# A nanobody against a bacterial putative zinc ribbon domain-containing protein

The target is a putative zinc ribbon domain-containing protein from bacteria, or possibly one domain of it: MEKTYKNCQSCGMPLNKDKNGGGTNADGTKSRMFCSKCFENGNFTLPDITVDEMKELVKGKLKEFGFPGFLAGFFTKGIPKLERWKNN

The binder is a nanobody (VHH), which starts as: QVQLVESGGGLVQAGGSLRLSCAASGFTVSDVPMNWFRRAPGKEREFVAAIPGGSDATFYTDSVQGRFTISRDHAKNTVSLQMNSLRPEDTAVYYCAALDWEDFDLVLYWGQGTRVTVSA

This is the structural model for those sequences.
């Protein structure tokens, strides 16, 4: 059986919060691993982004909300552990 | 529907204490980072304190470190901010905030705020 994921394995968003029901596989079915912002038609929407760049995008959003940098870092420390990034 | 309702604000003299409370509905306070921010008159909103979901870790802005304590009560689904040794510069509207997701975007949900006035 395939694993069930609670969070997008690219950006970390909870998959149950994706109003589109997940990203789309190449066959048009919904992804069980990736959110609709990260994954379309079986491909990542930002295929060349590094894990460090992904962390900085999320940190940037948090800093816009007013969180200090050390806390933004704490909130994003789990991104490298997501399946997309584990062996890269 | 996500809802955050703050209470416990008021007028207090410098050196005094207040305890703010934030009642949450539509989600569990232990599952997401819970935060307090404040907006002083004529100033931008600033971070005060955070307690991340699934963790006992707490974080504070420098100016309140050692004086304020954030905590949560799982049974009541509330988050509190104990504010001790209050100073006039702590005067602000205090907002409870939850960091979560909506659609594919990271979202910060806000309460209505509760006013704290610290007189000299």
């Amino acid at each position: 059986m395939e694993k069930t994921y609670k969070n997008c394995q690219s950006c970390g968003m909870p998959l149950n919060k994706d109003k589109n029901g997940g990203g789309t596989n190449a066959d048009g079915t919904k992804s069980r691993m990736f959110c609709s912002k990260c994954f379309e038609n079986g491909n990542f929407t930002l295929p060349d982004i590094t894990v460090d760049e992904m962390k900085e995008l999320v940190k940037g959003k948090l800093k816009e909300f007013g969180f200090p940098g050390f806390l933004a870092g704490f909130f994003t420390k789990g991104i490298p552990k997501l399946e997309r990034w584990k062996n890269n | 529907q996500v809802q955050l309702v703050e209470s416990g604000g008021g007028l207090v003299q410098a050196g005094g204490s207040l305890r703010l409370s934030c009642a949450a509905s539509g989600f569990t306070v232990s599952d997401v980072p819970m935060n307090w921010f404040r907006r002083a008159p004529g100033k931008e909103r600033e971070f005060v304190a955070a307690i991340p979901g699934g963790s006992d870790a707490t974080f504070y802005t420098d100016s309140v470190q050692g004086r304020f304590t954030i905590s949560r009560d799982h049974a009541k689904n509330t988050v509190s901010l104990q504010m001790n040794s209050l100073r006039p510069e702590d005067t602000a509207v205090y907002y409870c905030a939850a960091l979560d997701w909506e659609d594919f975007d990271l979202v910060l949900y806000w309460g209505q705020g509760t006013r704290v006035t610290v007189s000299a």

Residues are numbered sequentially along each chain, not by an antibody scheme. Every structure and every mutation's effect is inferred from computation rather than measured.

## The site

The target offers a largely helical hydrophobic surface made of L62, F65, F67, P68, F70, L71, F74 and F75. Its M13 and P14 lie in a more polar area that includes K17, D18, K19 and K37.

In the starting binder, framework residues F37 and F47 meet target F67, as does N35 of CDR1, while P52 and F59 of CDR2 cover target F74. CDR3 spans both areas. Its L99, L106 and L108 gather around target F65, its W101 and F104 rest on target M13, and its D100 and D105 form salt bridges with target K17 and K61, respectively.

## L108I

With L108I, binding is expected to stay level with the starting design. Either isomer at this CDR3 position lies against target F65 and F67. The hydrogen bond from binder R45 to the backbone of target F65 disappears at no evident net cost. Leucine stays.

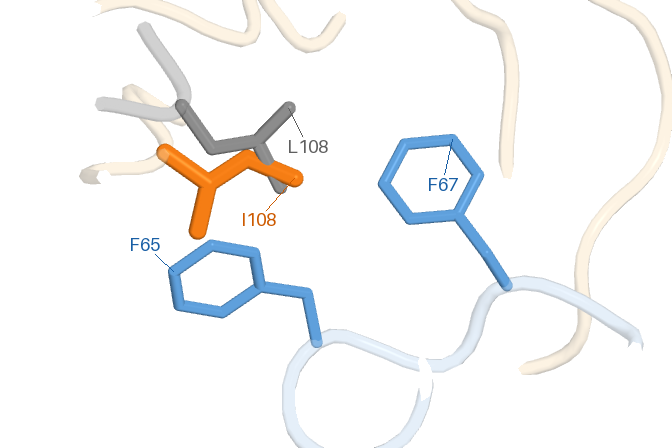
L108I is shown beside target F65 and F67, with the old side chain gray, the new one orange and target residues blue. The close-ups each come from a single predicted structure, whose polar contacts are dashed; some don't hold up in repeat predictions, and the text doesn't count them.

## E102D

The E102D candidate is predicted to perform like the starting design. The CDR3 glutamate has no steady partner, whereas aspartate forms a salt bridge with target K19. An exposed ion pair may gain little over contact with water, and the mutation is not kept.

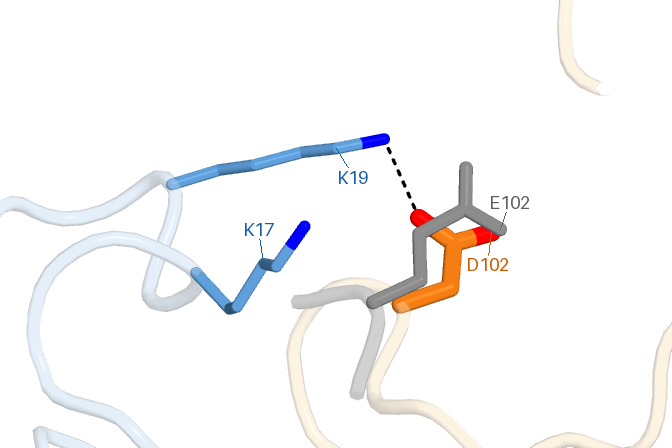
E102D is shown with target K17 and K19.

## L106Q

For L106Q, the computed result is equivalent to the start. This CDR3 leucine contacts target K61, L62 and F65, but the candidate with polar glutamine cannot be placed reliably on the target. The tie is therefore weak evidence of tolerance, and leucine remains.

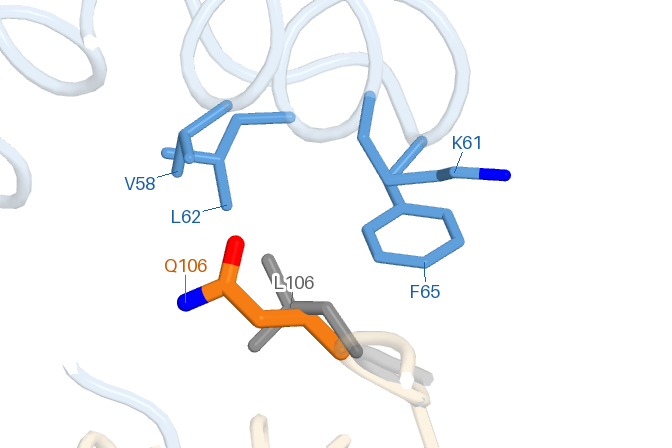
L106Q is shown with target V58, K61, L62 and F65.

## D105E

Against the starting design, D105E is predicted to make a better binder. The longer CDR3 side chain gives up the salt bridge to target K61 without finding a steady replacement, and binder W101 loses touch with target K17. These contacts do not explain the gain. D105E is carried forward.

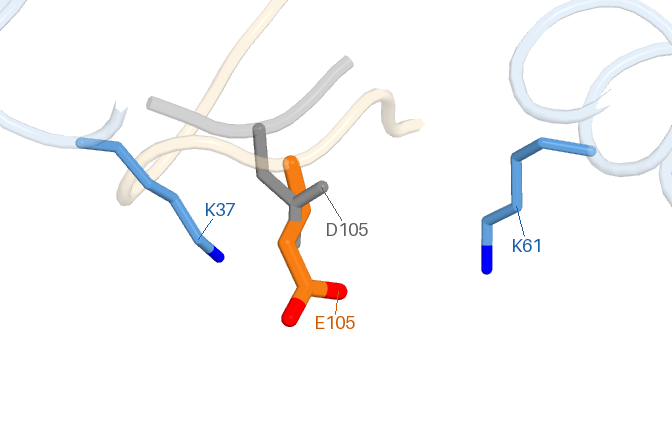
D105E is shown with target K37 and K61.

## P33A

According to the prediction, P33A likely has no effect on binding. Alanine in CDR1 meets target F75 as proline does, suggesting that a small nonpolar side chain is enough. The best design so far retains proline.

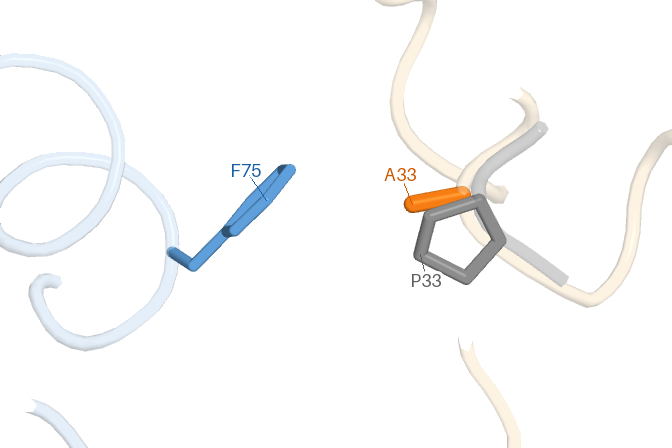
P33A is shown with target F75.

## F104V

Much tighter binding is computed for F104V. Valine keeps the phenylalanine's partners, target M13, D18 and K37, but its CDR3 neighbor D103 changes its interactions. That aspartate trades a salt bridge with target K19 for packing against the lysine and a hydrogen bond to its backbone, while approaching the like charge of target D18.

The smaller, β-branched side chain may let the loop settle more closely against the target. F104V joins D105E in the best design so far.

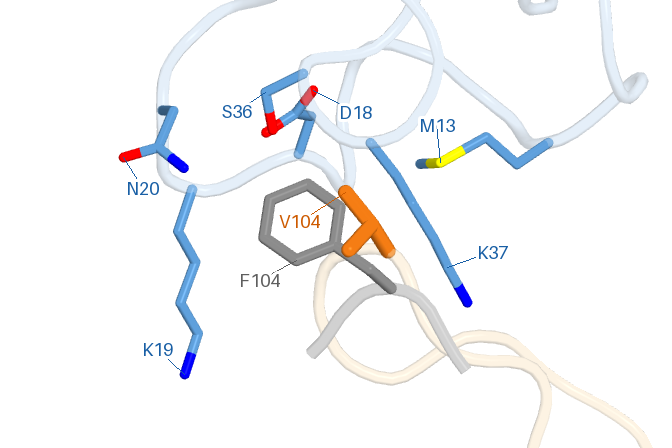
F104V is shown with target M13, D18, K19 and K37.

## P52N+A57R+W101Y

With P52N+A57R+W101Y, binding is expected to increase over the best design so far. In CDR2, N52 keeps the proline's contact with target F74 but loses F75. R57 reaches target F74, where alanine had no steady contact, although its positive charge comes near target K77. In CDR3, Y101 holds the tryptophan's place on target M13 and P14 and adds K17.

Fuller coverage of either area could help, but no single mutation can be credited. All three are carried forward.

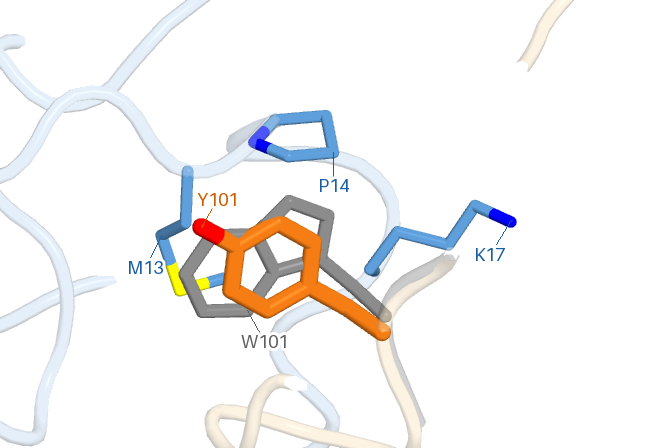
W101Y is shown with target M13, P14 and K17.

## N35T+D100N+L108F

The N35T+D100N+L108F candidate is predicted to fall far short of the best design so far, and it has no dependable bound structure. Beforehand, binder N35 touches target F67, binder D100 pairs with target K17, and binder L108 lies on target F65 and F67. Neutralizing the aspartate or crowding the aromatic surface could each be costly, but the effects cannot be separated. None is kept.

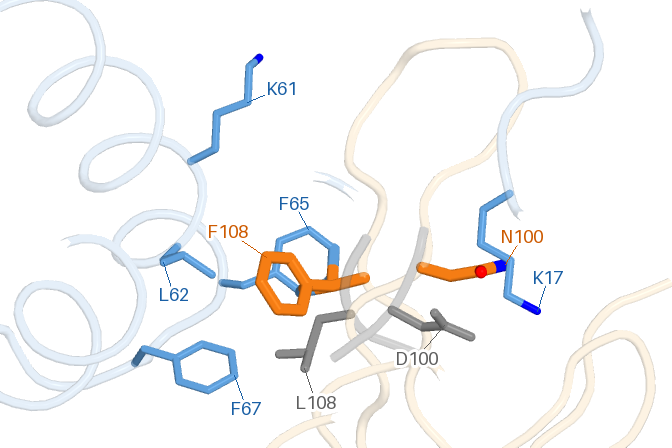
L108F and D100N are shown with target K17, F65 and F67.

## F59L

For F59L, the computed result is far worse than the best design so far. Leucine at this CDR2 position still touches target F70, L71 and F74, but the surrounding packing shifts. Binder F47 loses target F67 and gains F70, binder F37 leaves target G66, and binder N52 picks up target F75.

The flat ring may fit among the target's aromatics in a way that also seats the framework, which leucine cannot reproduce. Phenylalanine stays.

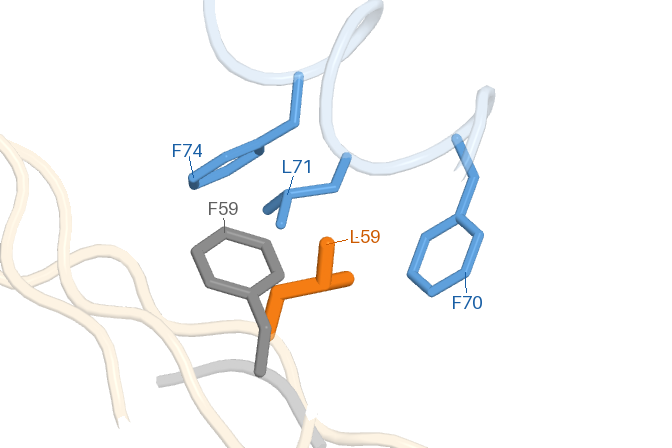
F59L is shown with target F70, L71 and F74.

## N52S

Against the best design so far, N52S is predicted to leave binding unchanged. Asparagine rests on target F74, while the shorter serine only grazes it, so this contact seems to contribute little. N52 is retained.

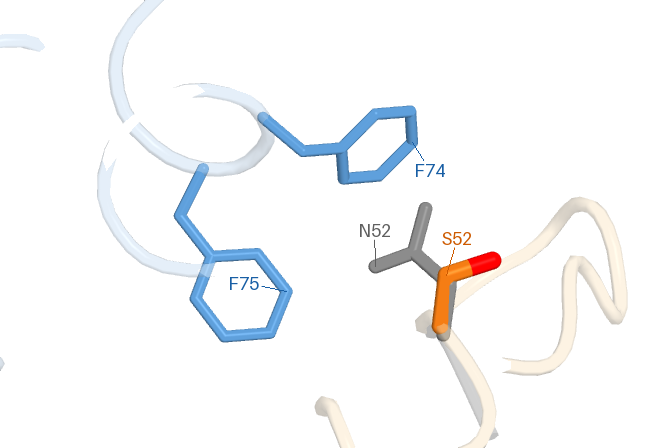
N52S is shown with target F74 and F75.

## E105D

The modelling suggests that the reversion E105D has no real effect on binding. By now binder E105 forms a salt bridge with target K37, and aspartate makes the same pair. Glutamate's earlier advantage may depend on the surrounding loop, which has since changed. E105 stays.

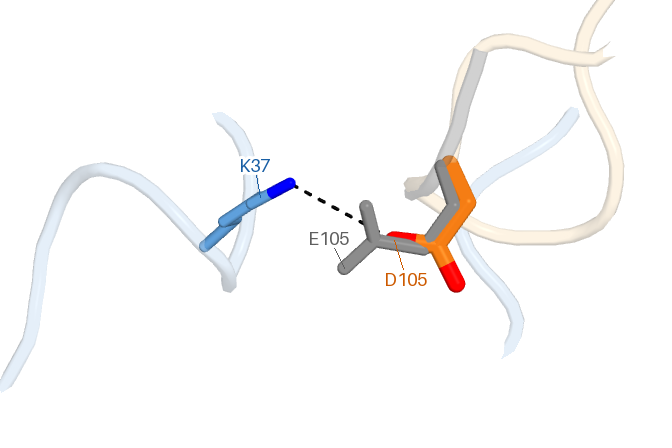
E105D is shown with target K37.

## E105Y

Much weaker binding is computed for E105Y. Tyrosine removes the charge that pairs with target K37 and adds a bulky ring, and the candidate's position on the target becomes uncertain. Since both acids serve here, lost charge, added size or both may be responsible. The mutation is dropped.

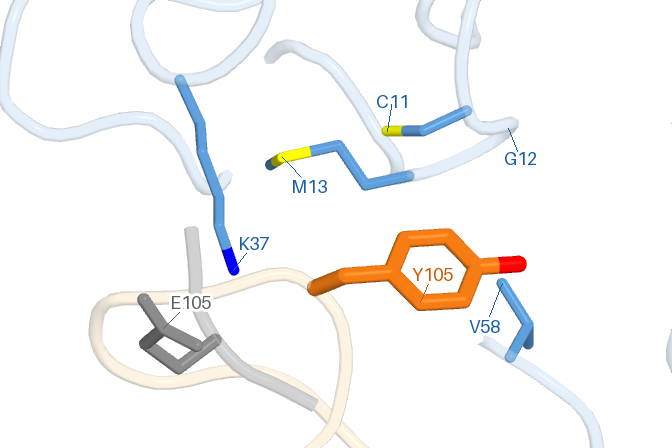
E105Y is laid onto the earlier design's pose, with target C11, G12, M13, K37 and V58.

## N52Q

With N52Q, binding is expected to hold level with the best design so far. The longer amide lies against target F74 as asparagine does, which again suggests a loose requirement for size. It is not adopted.

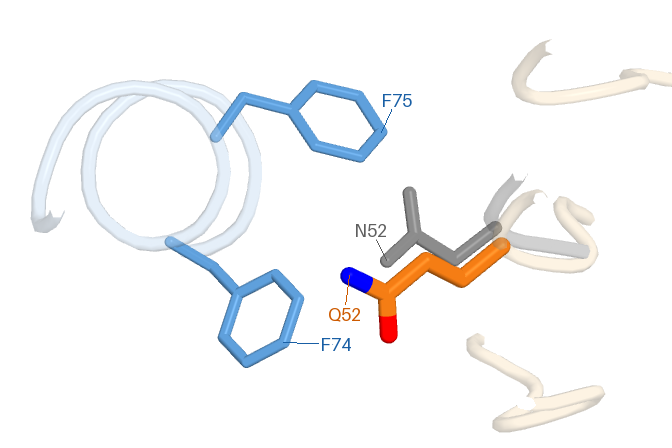
N52Q is shown with target F74 and F75.

## N52Q+D56G+E102D

The N52Q+D56G+E102D candidate is predicted to match the best design so far. Binder Q52 keeps the contact with target F74, and position 56 of CDR2 has no steady partner before or after. Binder D102 merely brushes target K19, where glutamate made no lasting contact. These changes appear peripheral, and none is kept.

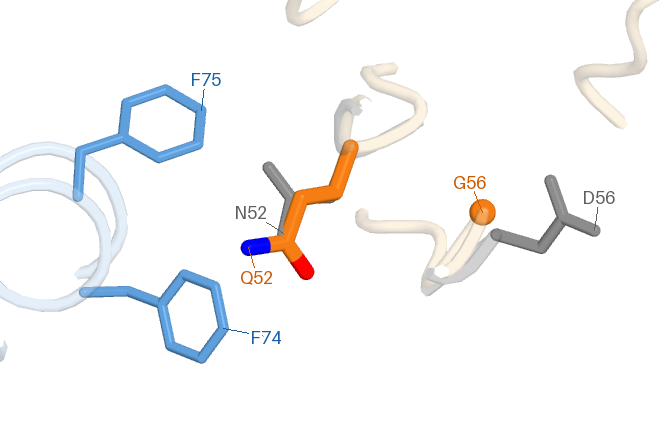
N52Q and D56G are shown with target F74 and F75.

## N35S+L99G+Y101L

For N35S+L99G+Y101L, the computed result is far worse than the best design so far, and no reliable complex emerges. Glycine removes the CDR3 leucine side chain that sits among target L62, F65, F67 and F75, which could leave a cavity and loosen the loop. However, the candidate also replaces binder N35, on target F67, and the ring of binder Y101, on target M13, P14 and K17. The loss cannot be assigned to one mutation, and all are discarded.

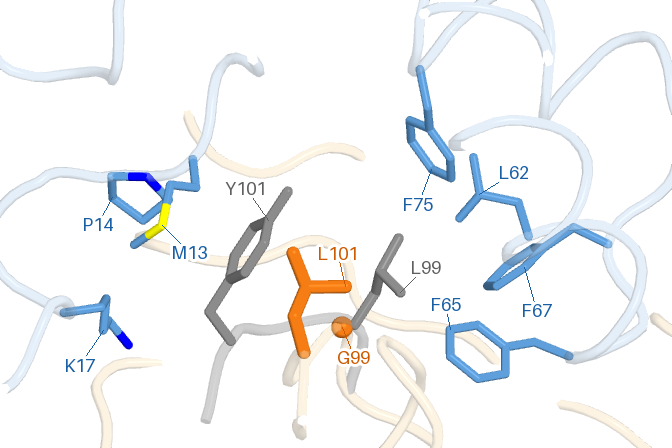
Y101L and L99G are laid onto the earlier design's pose, with target M13, P14, K17, L62, F65, F67 and F75.

## F59A+D103H+E105D

Against the best design so far, F59A+D103H+E105D is predicted to make a far poorer binder, whose placement is uncertain. Alanine removes the ring that meets target F70, L71 and F74, and histidine replaces the aspartate bonded to the backbone of target K19. E105D alone is neutral and preserves the pair with target K37, so suspicion falls on the other two without separating them. The set is not kept.

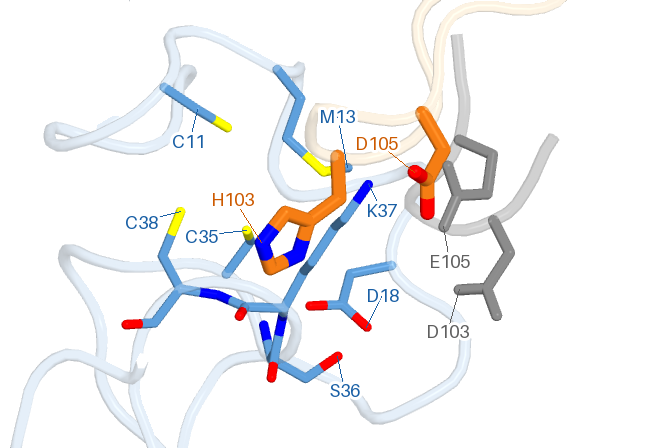
D103H and E105D are laid onto the earlier design's pose, with target M13, D18, S36 and K37.

## L108V

By the prediction, L108V likely makes no difference to binding. The shorter valine stays on target F65 but no longer reaches F67, which other binder residues may cover well enough. Leucine remains.

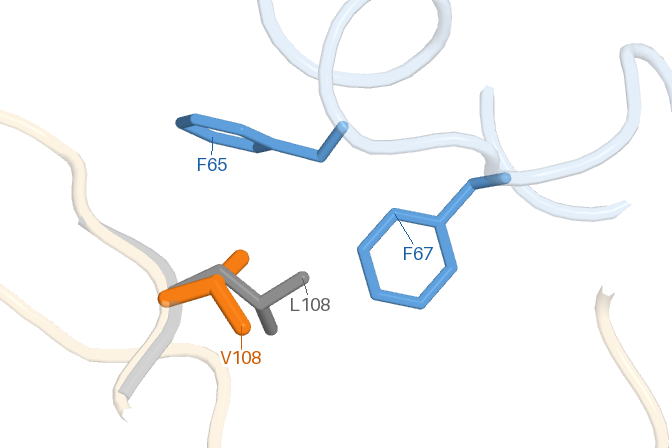
L108V is shown with target F65 and F67.

## F59R

Far weaker binding is computed for F59R. Arginine still lies along target F70, L71 and F74, and binder A50 gains contact with target L71, but binder F47 again loses target F67. A charge suits this hydrophobic patch poorly. Because neutral leucine also fares badly, the missing aromatic ring is the likelier common cause. F59 is retained.

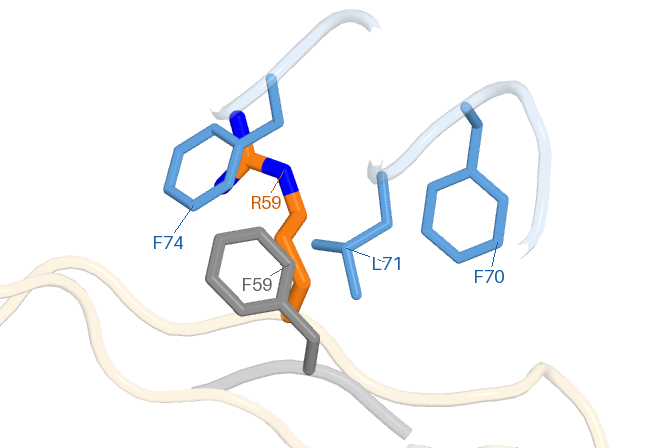
F59R is shown with target F70, L71 and F74.

## R57F

With R57F, binding is expected to stay level with the best design so far. Phenylalanine removes the positive charge near target K77 but only skims target F74, against which arginine packs. The two effects may cancel, or both may be small. Arginine stays.

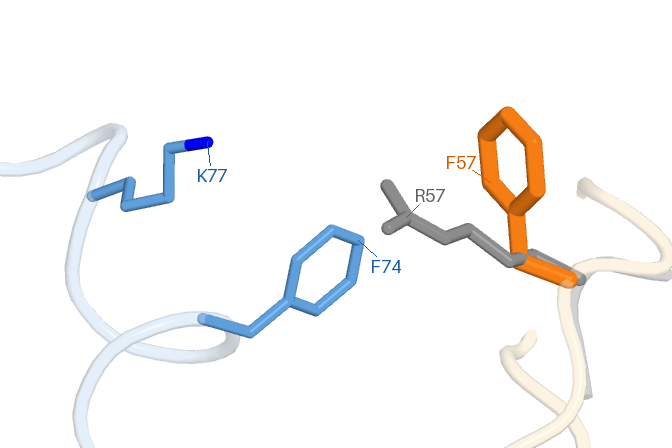
R57F is shown with target F74 and K77.

## The final design

The best design overall carries P52N+A57R+W101Y+F104V+D105E. It is predicted to bind far better than the start, and its interface is modelled with confidence.

Its sequence is: QVQLVESGGGLVQAGGSLRLSCAASGFTVSDVPMNWFRRAPGKEREFVAAINGGSDRTFYTDSVQGRFTISRDHAKNTVSLQMNSLRPEDTAVYYCAALDYEDVELVLYWGQGTRVTVSA

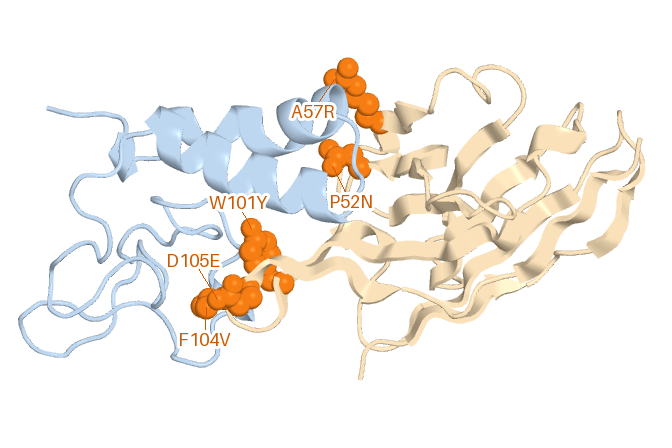
The whole final complex is shown with the target pale blue, the binder pale orange and the side chains that differ from the start as orange spheres.

## What this target wants from a binder

The predictions favor close hydrophobic coverage of the target's aromatic surface. The clearest preference is for phenylalanine at binder position 59, against target F70, L71 and F74. Leucine and arginine touch the same residues yet fare far worse. Binder F37, F47, L99, L106 and L108 complete this face, although the case for the first three rests mainly on their modelled contacts.

In the polar area, the predictions favor compact valine over phenylalanine at binder position 104, and an acid of either length at 105, facing target K37. The best design also keeps D100 paired with target K17, an aromatic residue at 101 over target M13 and P14, and D103 on the backbone of target K19, though none of these is tested alone.

Binder positions 33, 52, 57 and 102 accept the substitutions tried, and 108 accepts isoleucine or valine, all without predicted gain on their own. The predictions argue against losing the ring at 59, putting tyrosine at 105, or making combined changes that strip the side chain from 99 or the charge from 100.